# Residue replacements in a minibinder against a DUF3304 protein

The target was a DUF3304 domain-containing protein from Burkholderiaceae.

Target sequence: MNHLKRILTSFSLLLVATGCSALGQQGYVDVSVRTANYTEMSVDYILYDQSGKNLGMGGRANPFSKGGTGGSSCCAMLPGPGETIRVSWDEIPPGRSKGTTRHYTRDVVVIGPPPIPHDAYDYMITRFFPNQQVEVELVSEPEESLENWAPSPRRDQLFYGRRVMRQIGE

Starting binder sequence: MIEEMKEEVRELLEIVEEKRELMSDEDYYHISDYLDVVYELASRGRLTKEKFDKYINIAKEKMKEVMQ

All structures and outcomes described here were predicted by computation, and none was measured.

## 1. E26→D, Y34→M and V37→A

The binder replacements E26→D, Y34→M and V37→A, all in helix 2, came out far behind the starting design in the prediction. E26 had formed a salt bridge with target R162, Y34 had lain against target L146 and W149, and V37 against target Y121 and L146. The variant could not be placed reliably, so its contacts were unknown and no single replacement could be blamed.

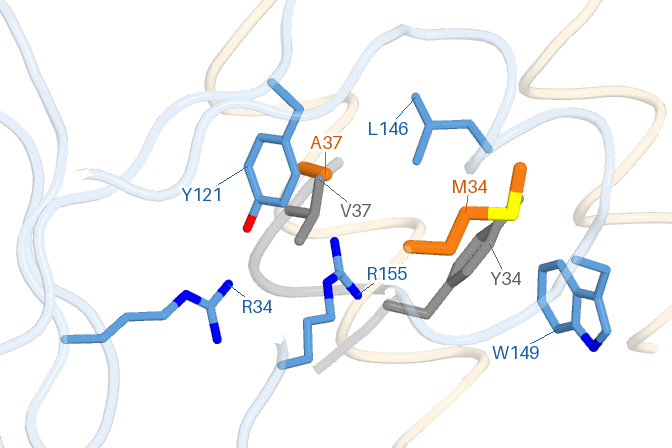
Binder V37→A and Y34→M near target Y121, L146 and W149, with old side chains in gray, new ones in orange and target residues in blue. Dashes in these pictures mark polar contacts in a single prediction; a bond that most other predictions lack is treated as absent in the text.

## 2. D33→R

D33→R, in binder helix 2, finished level with the starting design and was not kept. Aspartate had formed salt bridges with target R34 and R155, whereas arginine only grazed target G70 and F159. Tolerance of this charge reversal suggested that those bridges contributed little.

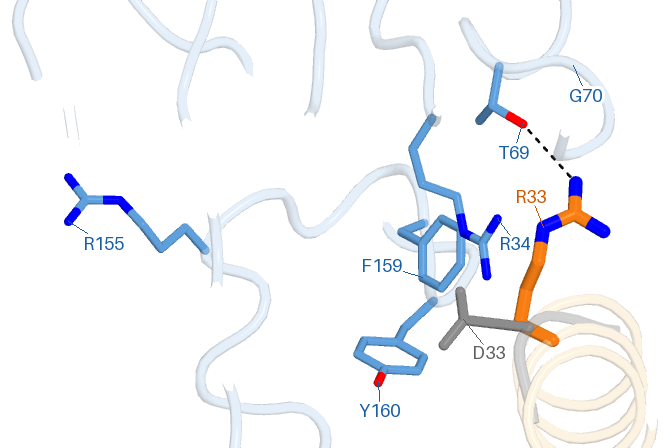
Binder D33→R with target R34, G70, R155 and F159.

## 3. D36→T

With D36→T in helix 2, the binder came out ahead in the prediction and became the running best. Aspartate had lightly touched target R34 and S72, and threonine brushed only S72. Binder R44 gained a hydrogen bond to target S32, so the benefit may have been indirect.

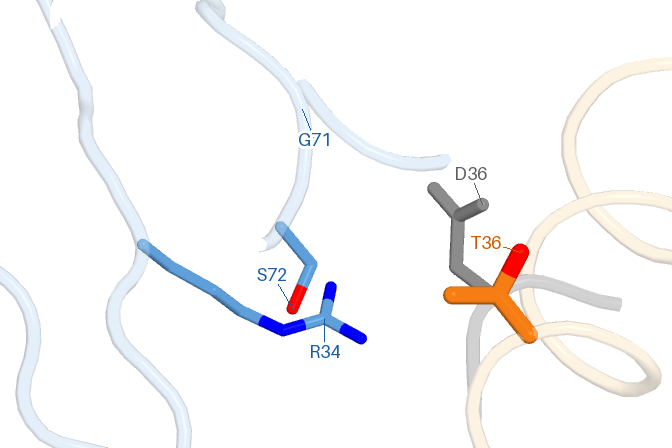
Binder D36→T beside target R34, G71 and S72.

## 4. H30→Q, V37→R and R46→L

Combining H30→Q, V37→R and R46→L put the binder far behind the running best. Glutamine lost the histidine's hydrogen bond to target W149 and its close contact with target W149 and Y160. R37 still met target Y121 and L146 and added a hydrogen bond to target S145, while binder loop position 46 remained peripheral. Losing the histidine ring or bringing a charge against hydrophobic residues could each have been costly.

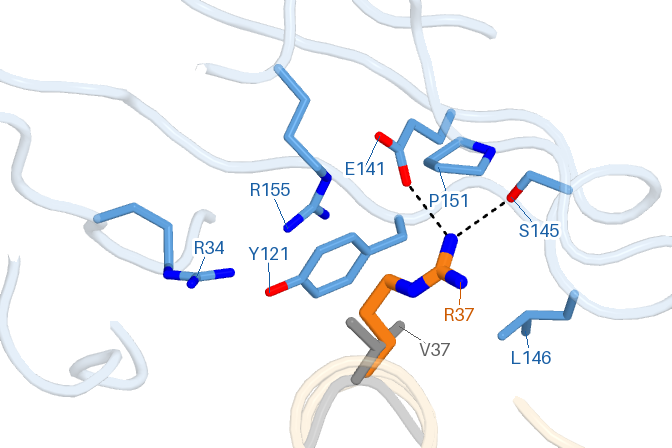
Binder V37→R among target Y121, S145 and L146.

## 5. K54→Q

The prediction placed K54→Q, in binder helix 3, far behind. Lysine had rested against target E147 and formed a salt bridge with it, but neutral glutamine scarcely reached it. The bridge from binder K51 to target E143 also disappeared, among other shifts, suggesting that charge pairing helped hold helix 3 against this acidic target helix.

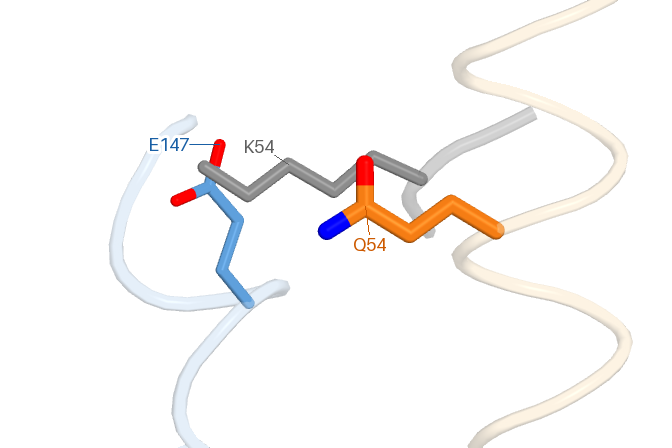
Binder K54→Q opposite target E147.

## 6. V37→F

V37→F, in binder helix 2, fell far behind the running best. Phenylalanine retained the valine's contacts with target Y121 and L146 and extended to target E141 and R154, while target R34 switched its salt bridge from binder D33 to E40. Despite its wider reach, the ring was probably too bulky for a site that accommodated valine.

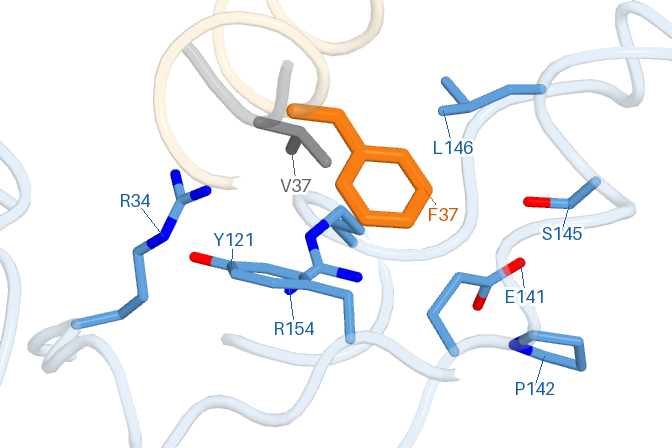
Binder V37→F with target Y121, E141, L146 and R154.

## 7. Y29→F, L41→P and K51→Q

The binder carrying Y29→F, L41→P and K51→Q came out far behind. Previously, Y29 had contacted target Y160 and G161, L41 had met target Y121, and K51 had paired with target D119 and E143. No dependable arrangement of the complex emerged. Proline, which lacks a backbone amide hydrogen, may have disrupted helix 2, although its effect was not isolated.

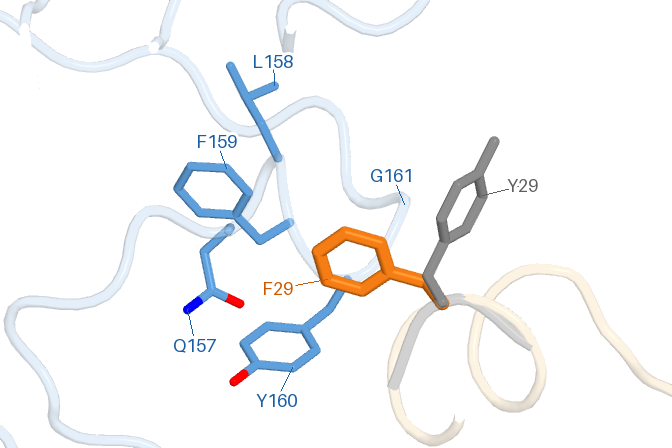
Binder Y29→F near target Y160 and G161, with the variant superimposed on the earlier design's pose.

## 8. R46→K

R46→K, in the loop after binder helix 2, moved ahead in the prediction and joined D36→T in the running best. Arginine had made glancing contact with target A120, and lysine did so with target A120 and E143. The positive charge was preserved, and these faint contacts did not explain the gain.

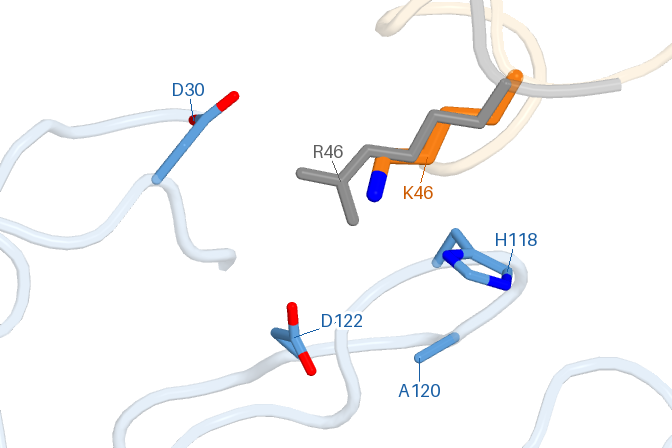
Binder R46→K near target D30, H118, A120 and D122.

## 9. Y29→D, A42→V and R44→K

Together, Y29→D, A42→V and R44→K in helix 2 left the binder behind the running best. D29 stayed against target Y160 and G161 and added a hydrogen bond to the G161 backbone, while position 42 made no lasting contact in either form. R44 had contacted target V31, C74 and C75 and hydrogen-bonded to target S32 and the D122 backbone. Lysine kept only C75 of these and turned to target D30. Loss of the arginine's branched hydrogen-bonding group was a plausible but unisolated cause.

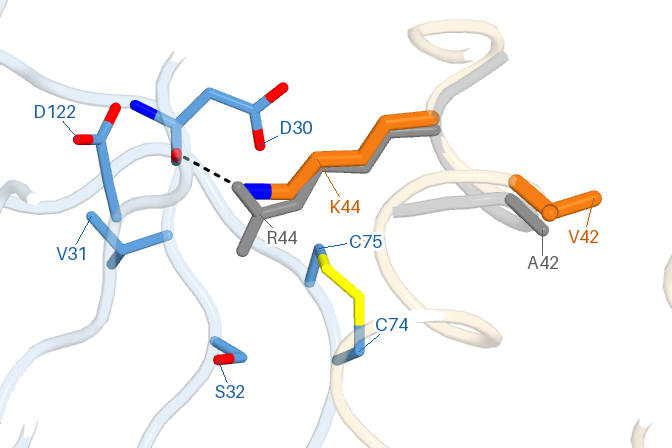
Binder R44→K and A42→V with target D30, S32, C75 and D122.

## 10. E40→S, R44→E and K46→I

This step, with binder replacements E40→S, R44→E and K46→I, ended far behind in the prediction. The short serine lost the glutamate's hydrogen bonds to target S32, S72 and Y121. E44 gave up the arginine's network and brought a negative charge close to target D30, and I46 had no persistent partner. Binder E26 and Y29 also lost contacts at the other end of helix 2, suggesting a disturbance along its length.

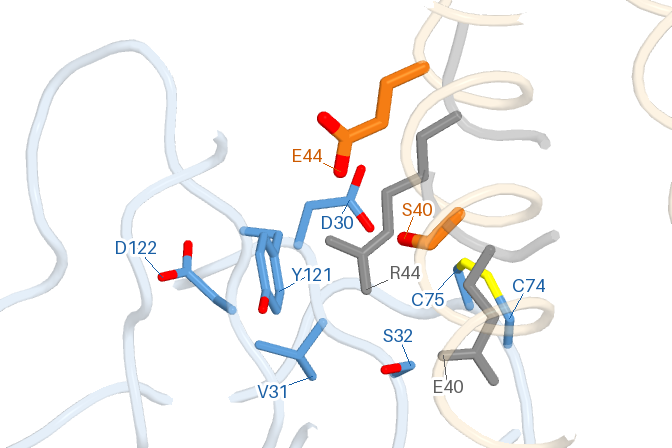
Binder R44→E and E40→S with target D30, S32, C74, C75 and Y121.

## 11. Y55→A

Y55→A, in binder helix 3, came out far behind. Tyrosine had lain against target E143 and L146 and hydrogen-bonded to E143, whereas alanine made no stable contact. Binder E26 also lost its bridge to target R162, and binder Y29 left target Y160 and G161. The large side chain therefore appeared to help seat the whole binder.

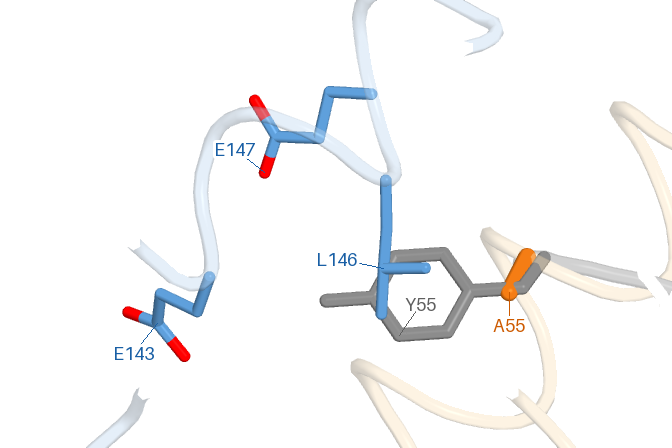
Binder Y55→A facing target E143, L146 and E147.

## 12. M5→K, A42→V and Y55→F

The prediction put the binder with M5→K, A42→V and Y55→F ahead, and all three entered the running best. Positions 5 (helix 1) and 42 (helix 2) had no regular target contact before or after. Phenylalanine gave up the tyrosine's hydrogen bond to target E143 and lay against target L146 and E147, while binder L41 and L47 gained contact with E143. The hydroxyl thus seemed dispensable, though no one replacement could be credited with the gain.

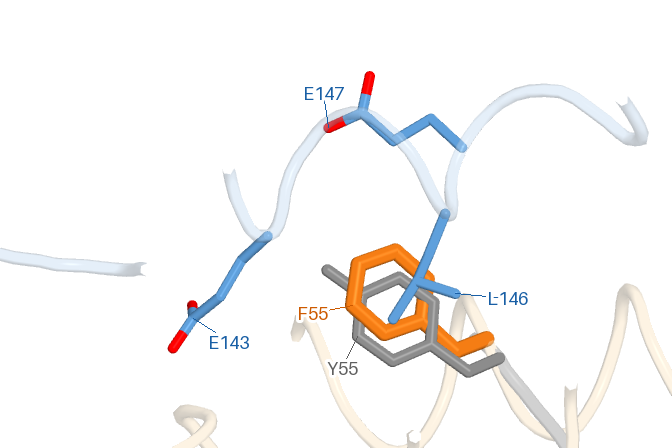
Binder Y55→F beside target E143, L146 and E147.

## 13. K62→V

K62→V, in binder helix 3, drew level with the running best and was not adopted. Valine rested on target W149 as lysine had, although binder I58 lost its contact with that ring. Nonpolar contact apparently mattered more here than charge.

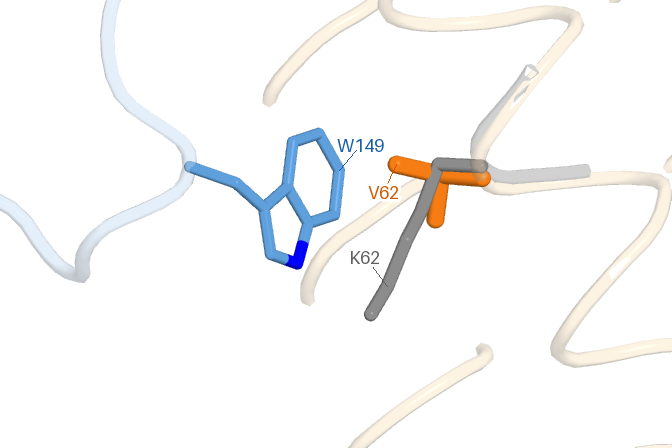
Binder K62→V next to target W149.

## 14. F55→M

After F55→M in helix 3, the binder dropped behind in the prediction. Methionine kept contact with target L146 but not E147. Binder Y34 also lost its hydrogen bond to the target L146 backbone, and binder L41 parted from target E143. A rigid ring may have supported this region better than a flexible chain.

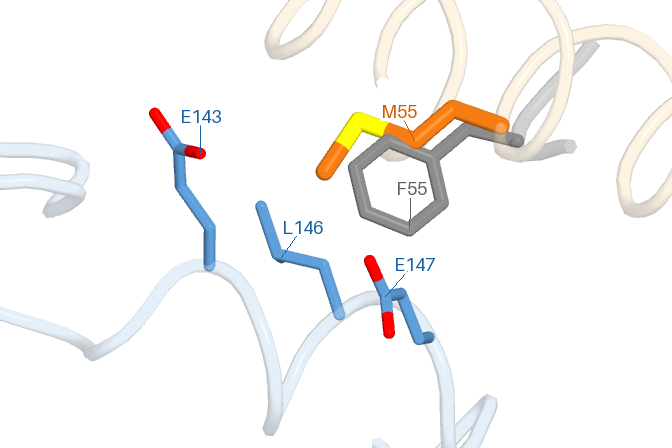
Binder F55→M with target E143, L146 and E147.

## 15. K46→L

The binder loop replacement K46→L finished behind. In the running best, lysine by now donated a hydrogen bond to the backbone of target A120. Leucine's side chain could not do so and only skimmed target A120 and E143. Packing also lapsed between binder D33 and target R155, and between binder L41 and target E143. The loop seemed better served by lysine's charged amine than by a hydrophobic group.

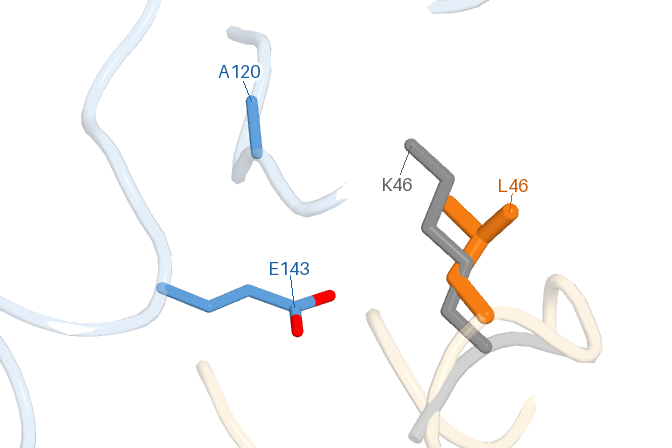
Binder K46→L near target A120 and E143.

## 16. K62→M

K62→M, in binder helix 3, came out behind in the prediction. Unlike lysine or valine, methionine did not maintain contact with target W149. Binder I31 also left that ring, and binder H30 exchanged contacts with target A150 and P151 for a hydrogen bond to the W149 backbone. Poorer coverage of the tryptophan probably accounted for the decline.

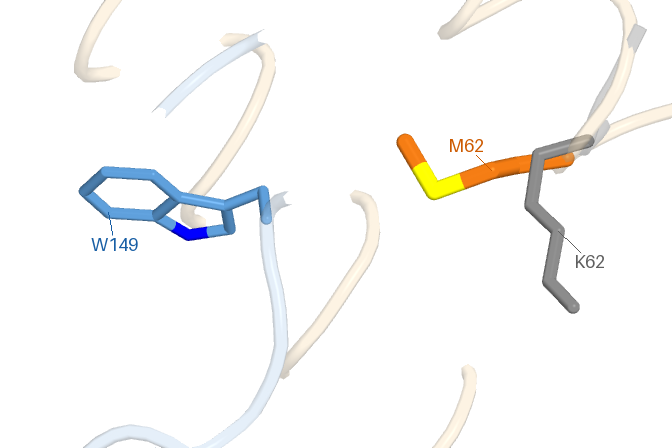
Binder K62→M and target W149.

## 17. L41→A

L41→A, in helix 2, left the binder far behind the running best. Leucine had spanned target Y121 and E143, but alanine reached only Y121, and binder L47 lost target E143 as well. New contacts, including a salt bridge from binder E40 to target R34, did not compensate. Leucine's bulk was probably needed to fill this space.

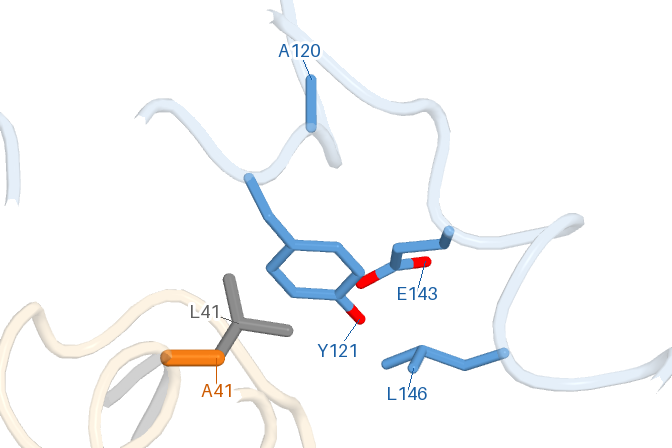
Binder L41→A among target A120, Y121, E143 and L146.

## The final design and the target's preferences

The best design overall came from step 12 and carried M5→K, D36→T, A42→V, R46→K and Y55→F. It came out far ahead of the starting design in the prediction, with a confidently modelled interface.

Final binder sequence: MIEEKKEEVRELLEIVEEKRELMSDEDYYHISDYLTVVYELVSRGKLTKEKFDKFINIAKEKMKEVMQ

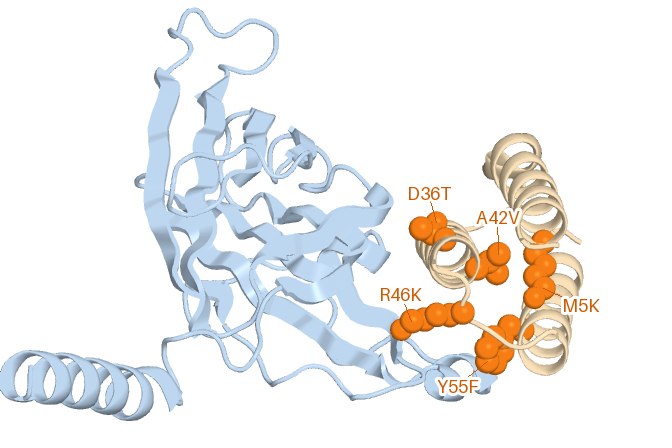
The final complex, with the target in pale blue, the binder in pale orange and side chains that differ from the start as orange spheres.

The predictions favored closely fitted hydrophobic side chains against target Y121 and L146: a compact valine at binder position 37, leucine at 41 and an aromatic ring at 55. In the best design, binder H30, I31, Y34, I58 and K62 surrounded target W149, although of these only position 62 was varied alone.

Among polar contacts, the predictions favored a positive charge at binder position 54, opposite target E147, along with lysine at 46 and threonine over aspartate at 36. Support for the long hydrogen-bonding side chains of binder E40 and R44 near target S32 came only from combined replacements. The same held for binder E26, Y29 and K51, which faced target R162, Y160 and E143, respectively.

The predictions disfavored alanine at binder position 41 or 55, phenylalanine at 37, glutamine at 54, leucine at 46 and methionine at 55 or 62. Proline within helix 2 and an acidic residue beside target D30 also appeared worth avoiding, though neither was tested alone.